An aspartate in a loop near the target's C-terminus was the landmark of this site, which also took in a short stretch of helix and a neighbouring strand. The target was a nonstructural protein from Microviridae sp., and the binder was a nanobody. Every structure described here, like every gain or loss in binding, was computed rather than measured.

Target sequence: MLVFTVRDAKAEAYMSPFYMKTRGEALRAFMDTVGNPDHLFSKHPEDYSLYALGAFDDSNGTFSLLQEPEFMGSAVDLVKPTA

Starting nanobody: QVQLVESGGGLVQPGGSLRLSCAASGSDFIIYIIGWYRQAPGEQRESVASMMGTGRTHYADSVKGRFTISRDNAKNTVALQMNSLKPEDTAVYYCHALIEVRGEINDYWGQGTQVTVSS

Backbone model:
Amino acid sequence: MLVFTVRDAKAEAYMSPFYMKTRGEALRAFMDTVGNPDHLFSKHPEDYSLYALGAFDDSNGTFSLLQEPEFMGSAVDLVKPTA
Amino acid sequence: QVQLVESGGGLVQPGGSLRLSCAASGSDFIIYIIGWYRQAPGEQRESVASMMGTGRTHYADSVKGRFTISRDNAKNTVALQMNSLKPEDTAVYYCHALIEVRGEINDYWGQGTQVTVSS
Repeated sequence: MLVFTVRDAKAEAYMSPFYMKTRGEALRAFMDTVGNPDHLFSKHPEDYSLYALGAFDDSNGTFSLLQEPEFMGSAVDLVKPTA
Repeated sequence: QVQLVESGGGLVQPGGSLRLSCAASGSDFIIYIIGWYRQAPGEQRESVASMMGTGRTHYADSVKGRFTISRDNAKNTVALQMNSLKPEDTAVYYCHALIEVRGEINDYWGQGTQVTVSS
């Protein structure tokens, strides 16, 4: 399992972490949330960015965390291209 | 079907420069994020530089001001200009992208290219 979070730049804080099997799944989930007009991320996309934190090994219950959060992208830049 | 091919690695003296290139080939794909990771022996693979589809870039603190990620004139090609190289930059450098094919976003990795900074 990979571990992710969203940073709220206005609050200067990271939200509760969440887990996905892949970076692609995390990116999809983040982009879907940003595209939801009822969600805060869509109202202020300039404030929210996706970060990877590391991995959780569900075979032994241990975390392998990165030395620091790894920036993946901001909500303004990860919005699905208009078609 | 989508492949990433990197080039440009090698051996260089401290203070030198190298330019890495990564080309994405295939059809009917969307790149959301493309960039570079590196891994030195016994260490975690770490993000070095990335570019999002809008052209916005991000750099690891250890390379800011020395490395520049840019898009080449070919739309699906990205380069990493590495200046003022240090021995601690020695690693295998991997091109990485998050690419959508048929509605599914997956990781794609190049095979890696060795960069060695040594006197």

Numbering runs sequentially along each chain, with no antibody scheme. That aspartate, target D77, met the binder's CDR2 at M52, T54 and R56, while binder H58 rested on target F71. From CDR1, Y32 and I33 reached the hydrophobic target residues L27, M31 and L78. CDR3 lay along the target helix from R23 to R28, and the framework met target L65 and E70. Each round made one edit to the baseline, the best nanobody so far.

## Round 1: R56N

Predicted binding was improved by R56N in CDR2, and this became the baseline. The arginine had formed a salt bridge with target D77; asparagine stayed against the same residue and gave it a hydrogen bond. A charge pair was evidently dispensable here, perhaps because a short amide costs less to hold in place than a long, flexible arginine.

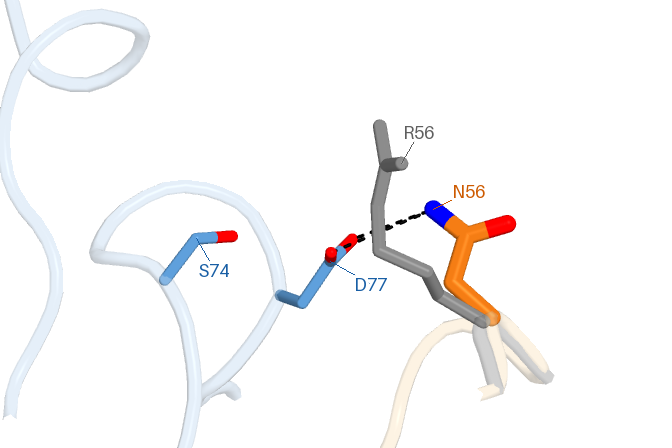
R56N beside target S74 and D77, with the old side chain in gray, the new one in orange and target residues in blue. Dashes in these pictures mark polar contacts in a single prediction; the discussion ignores those that don't recur across predictions.

## Round 2: I105N

The CDR3 edit I105N was predicted to diminish binding sharply and was dropped. Isoleucine had lain across G24, L27 and R28 of the target helix, and with asparagine the complex could not be modelled reliably. A polar amide was probably a poor replacement for hydrocarbon on this surface.

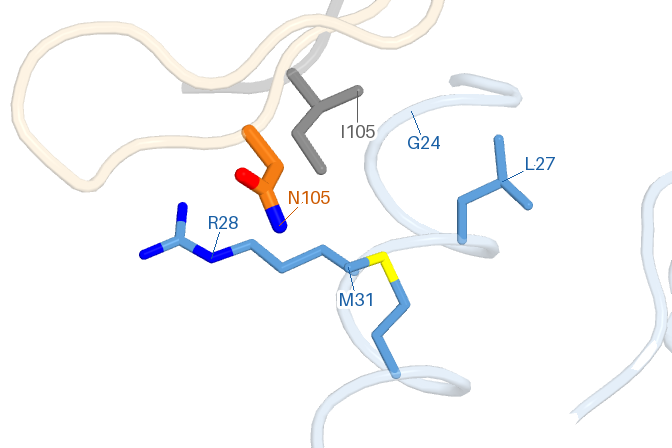
I105N with target G24, L27, R28 and M31.

## Round 3: Y32F

Computed binding went down with Y32F in CDR1, so tyrosine stayed. Phenylalanine kept the same contacts with target L27, M31, V79 and K80, but a backbone hydrogen bond between binder G53 and target D77 disappeared. The contacts at position 32 did not explain why its hydroxyl mattered.

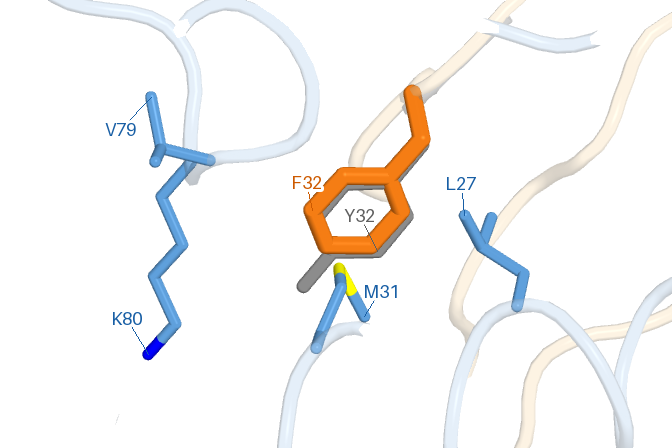
Y32F among target L27, M31, V79 and K80.

## Round 4: L98W

L98W, in CDR3, was far inferior by the score and was set aside. Leucine had sat against R23 and L27 on the target helix. The tryptophan variant found no convincing binding position, possibly because the indole was too bulky for that space.

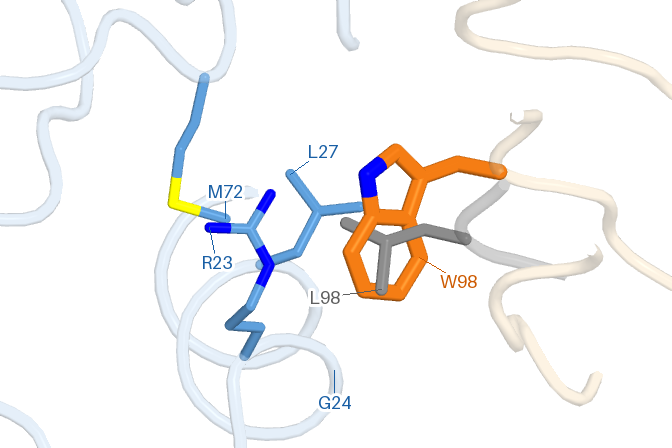
L98W near target R23, G24, L27 and M72.

## Round 5: I33L

I33L in CDR1 was expected to reduce affinity greatly, and isoleucine was retained. The side chain switched from target L78 to M72, while binder I30 lost target K80 and binder Y32 lost both V79 and K80. Since the two isomers are equally large, branching probably helped seat CDR1 against the target loop.

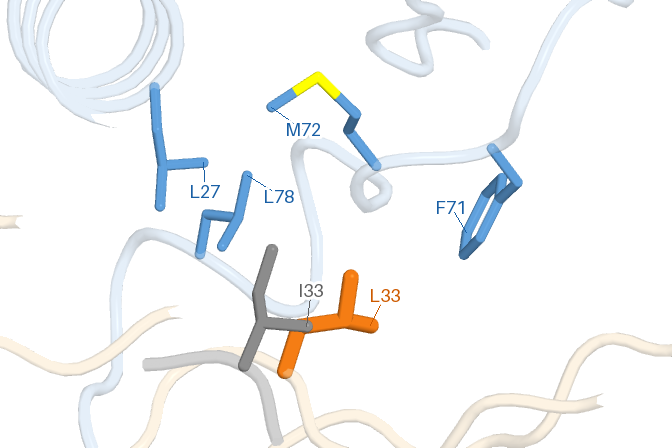
I33L with target L27, F71, M72 and L78.

## Round 6: I105V

With I105V in CDR3, computed binding fell steeply, leaving the baseline as it was. Valine reached target G24 but no longer L27 or R28. Binder Y32 traded target V79 for P81, and binder E100 gained a salt bridge to target K80, but CDR2 lost its contact with target L78 and its backbone bond to D77. Position 105 seemed to need reach as well as hydrophobicity.

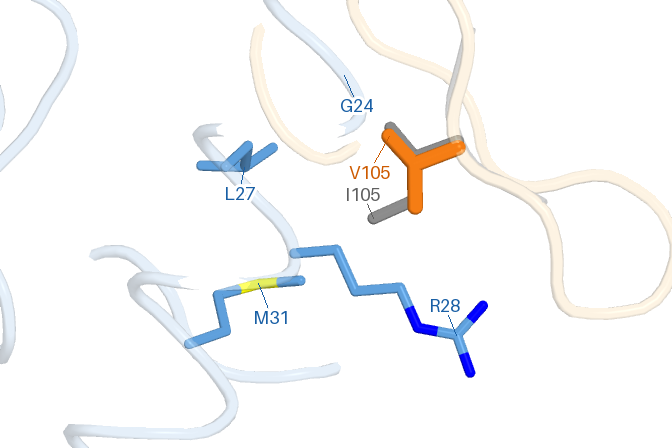
I105V beside target G24, L27, R28 and M31.

## Round 7: M52N

Predicted binding was much reduced by M52N in CDR2, which was discarded. Methionine had spanned target F71, G73, D77 and L78, whereas asparagine touched only D77, with a hydrogen bond. CDR1 also let go of target V79 and K80. The new polar bond apparently could not repay the loss of broad packing.

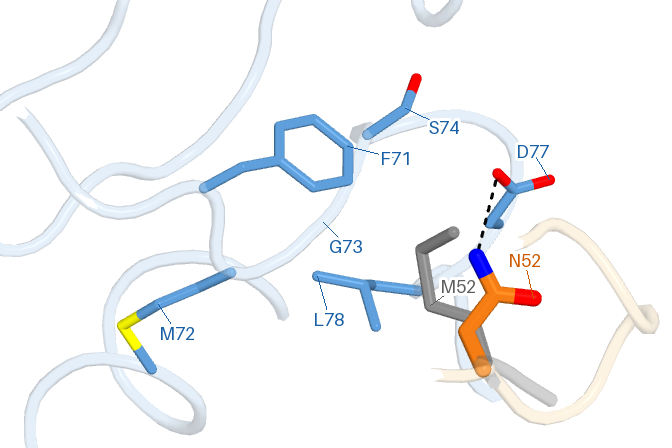
M52N with target F71, M72, G73, S74, D77 and L78.

## Round 8: L98K

L98K was predicted to diminish binding severely, so CDR3 kept its leucine. No trustworthy complex emerged, which leaves the cause uncertain. Lysine would have brought a positive charge next to target R23 and hydrophobic L27, both of which leucine had contacted.

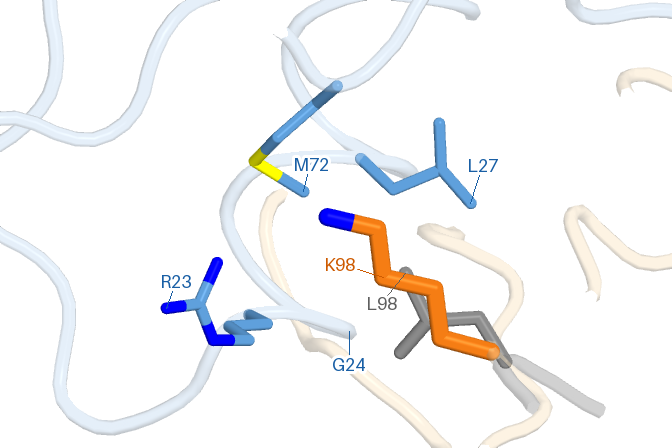
L98K laid onto the earlier design's pose, with target R23, G24, L27 and M72.

## Round 9: D107F

Further along CDR3, D107F was expected to reduce affinity substantially and was rejected. Aspartate had rested against target R23, and the phenylalanine variant could not be placed with confidence. Although no salt bridge had been seen, a small acidic group may have suited that arginine better than a large nonpolar ring.

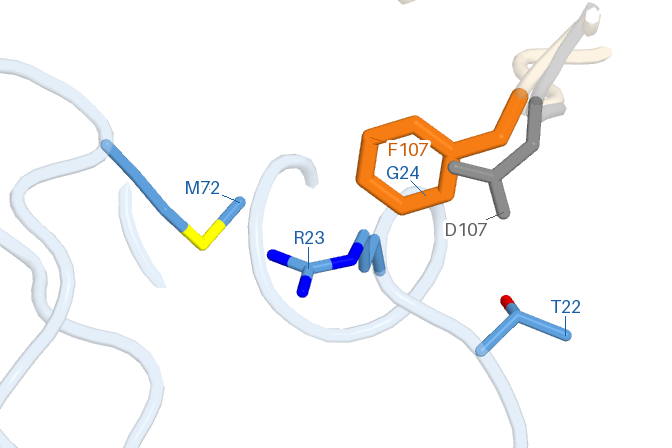
D107F superimposed on the earlier design's pose, with target T22, R23, G24 and M72.

## Round 10: T54N

T54N in CDR2 was inferior by the score, and threonine remained. Both side chains touched target D77 and hydrogen-bonded to it. Binder Y32 gained target P81, but binder M52 lost target L78 and binder G53 lost its backbone bond to D77. The branched threonine may have held the CDR2 turn in a better shape.

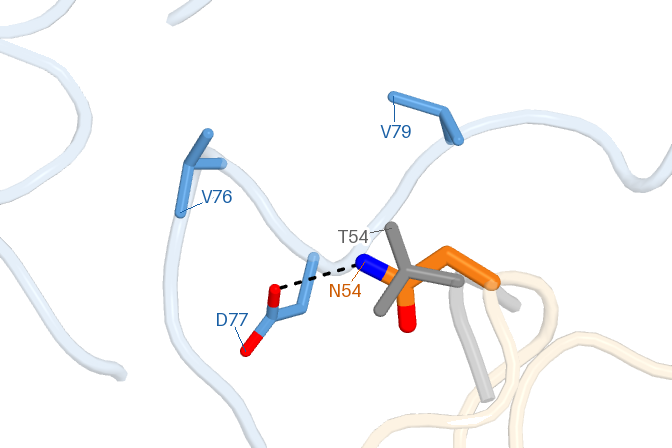
T54N next to target V76, D77 and V79.

## Round 11: H58S

Predicted binding was reduced by H58S, at the end of CDR2, and the edit was not kept. Serine still touched target F71, so the contacts gave no clear explanation. It may simply have offered that aromatic ring less surface than histidine did.

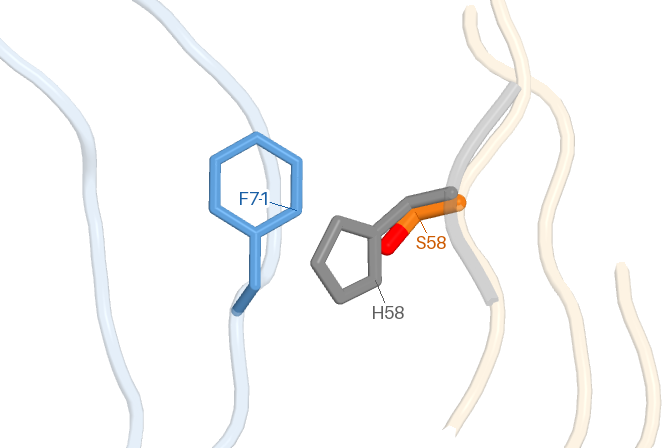
H58S beside target F71.

## Round 12: I33A

Computed binding went down markedly with I33A, and the baseline stood. Alanine lost target L78 and found no stable partner. Neighbouring CDR1 contacts with target V79 and K80 thinned out, and the backbone bond from binder G53 to target D77 broke. Together with I33L, this suggested that isoleucine braced the surrounding interface.

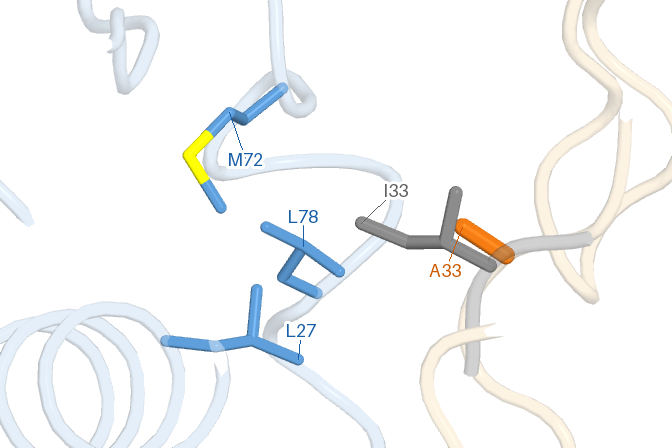
I33A with target L27, M72 and L78.

## Round 13: M52Y

M52Y in CDR2 was predicted to boost binding, and it joined R56N in the baseline. Tyrosine kept target G73, D77 and L78, exchanged F71 for M72, and hydrogen-bonded to the M72 backbone. That pairing of broad packing with a polar anchor was the likely benefit. Elsewhere, binder Y32 gained target P81 and binder Q44 bonded to the backbone of target Q67, while binder I30 lost target K80 and binder G53 lost its bond to target D77.

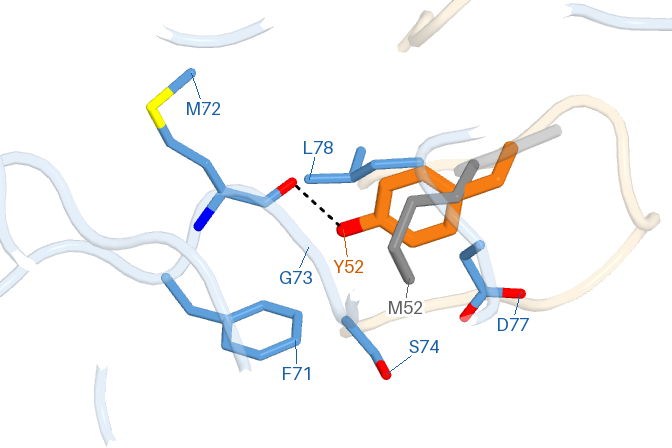
M52Y among target F71, M72, G73, S74, D77 and L78.

## Round 14: L98W

On the new baseline, L98W was again expected to reduce affinity strongly and was dropped. This time the complex could be modelled, with tryptophan adding target G24 and M72 to leucine's R23 and L27. However, binder Y32 came away from target L27, V79 and K80. The larger CDR3 side chain seemed to win its contacts by displacing CDR1.

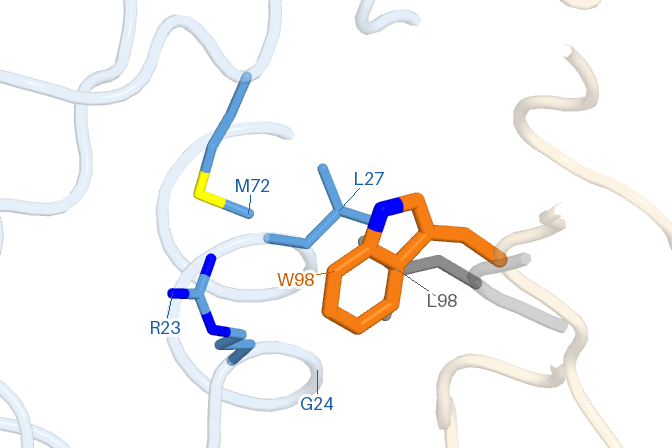
L98W with target R23, G24, L27 and M72.

## Round 15: H58K

H58K lowered predicted binding, so histidine stayed in CDR2. Lysine maintained contact with target F71, but the binder's framework S47 lost target E70. As serine had also fallen short, a flat ring may be the better partner for F71.

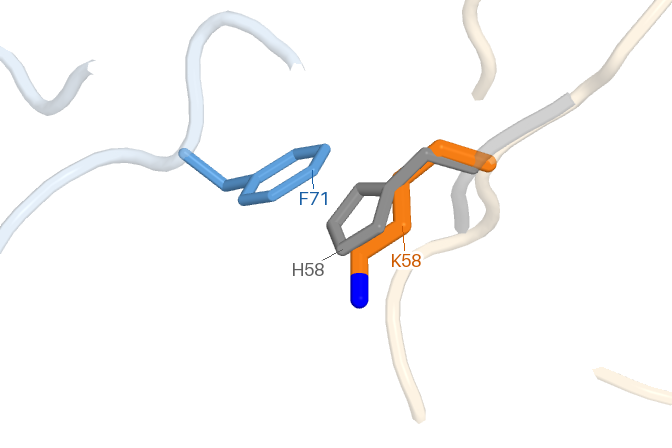
H58K next to target F71.

## Round 16: Y52H

Y52H was far inferior to the baseline by the score and was not adopted. Histidine preserved the hydrogen bond to the target's M72 backbone and still touched G73 and D77, but no longer packed against M72 or L78. The bond alone appeared insufficient with a smaller, more polar ring.

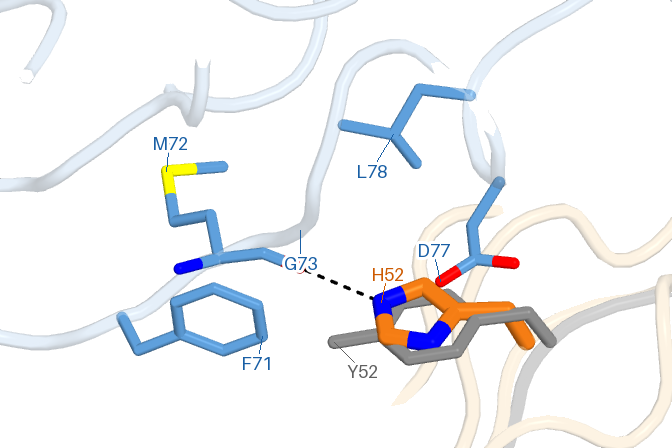
Y52H with target F71, M72, G73, D77 and L78.

## Round 17: Y52F

Computed binding dropped heavily with Y52F, and tyrosine was kept. Phenylalanine retained all the ring's packing partners and added target F71, but could not bond to the M72 backbone. Binder Y32 also lost target V79, and at target D77 the binder lost the T54 hydrogen bond and N56 packing. The hydroxyl probably helped to position CDR2 as a whole.

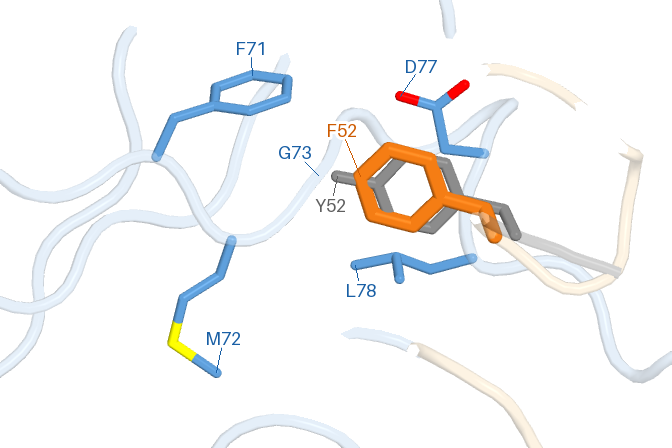
Y52F beside target F71, M72, G73, D77 and L78.

## Round 18: Y52K

Y52K was predicted to diminish binding greatly and was discarded. The variant had no dependable bound arrangement to inspect. A flexible, charged lysine presumably could not reproduce tyrosine's fit over target M72, G73 and L78, even with acidic D77 nearby.

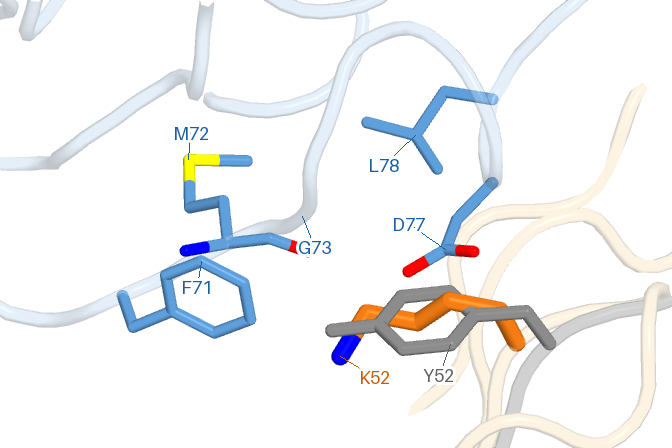
Y52K near target F71, M72, G73, D77 and L78.

## Round 19: Y52R

Predicted binding was sharply reduced by Y52R, and the baseline held. Arginine bonded to the target's M72 backbone and touched F71, D77 and L78, but gave up packing against M72 and G73. Binder I33 gained target M72, while binder N56 lost its hydrogen bond to target D77 and binder D61 came close to the similarly charged target E68. The long side chain seemed to keep the backbone bond at the cost of the surrounding fit.

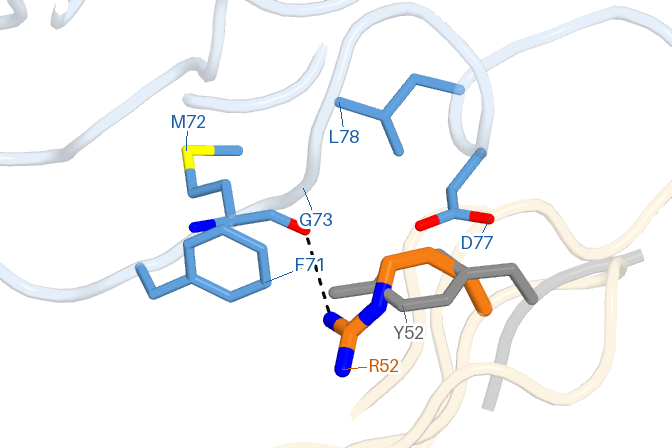
Y52R among target F71, M72, G73, D77 and L78.

## The final design and what the target wants

The best design was that of round 13, carrying R56N and M52Y. Its predicted binding was much improved over the start, and its interface was modelled with confidence.

Final nanobody: QVQLVESGGGLVQPGGSLRLSCAASGSDFIIYIIGWYRQAPGEQRESVASMYGTGNTHYADSVKGRFTISRDNAKNTVALQMNSLKPEDTAVYYCHALIEVRGEINDYWGQGTQVTVSS

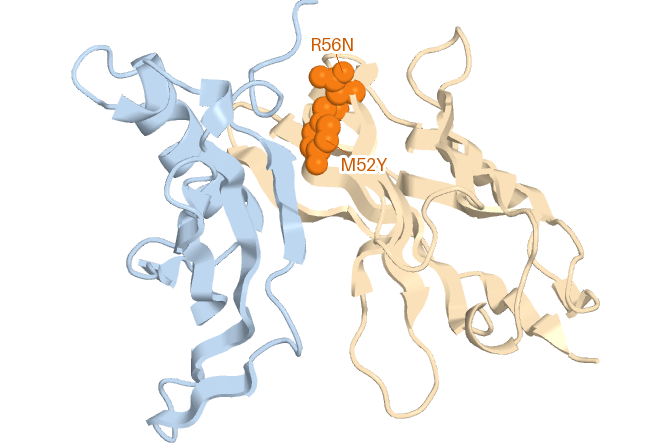
The whole final complex, with the target in pale blue, the binder in pale orange and the side chains from R56N and M52Y as orange spheres.

In CDR2, the predictions favored tyrosine at 52, the only residue tried that both covered target G73 and L78 and bonded to the M72 backbone. Around target D77 they favored compact, neutral hydrogen-bonding side chains, threonine at 54 and asparagine at 56, with histidine at 58 against target F71. In CDR1 they preferred tyrosine at 32, bridging the target's helix and loop, and isoleucine at 33 against target L78.

Along the target helix, they favored aliphatic side chains of closely matched size, leucine at 98 and isoleucine at 105, with aspartate at 107 beside target R23. The salt bridge from binder E100 to target R28 and the framework hydrogen bonds from Y37 and Q44 persisted, but those residues were never edited.

The predictions argued against bulk or positive charge at 98, a shorter or polar residue at 105, a reshaped or truncated one at 33, a nonpolar ring at 107, and removal of the hydroxyl at 32 or 52. Even conservative swaps could be costly, and extra contacts at one position were no guarantee of better predicted binding when neighbouring loops lost their hold.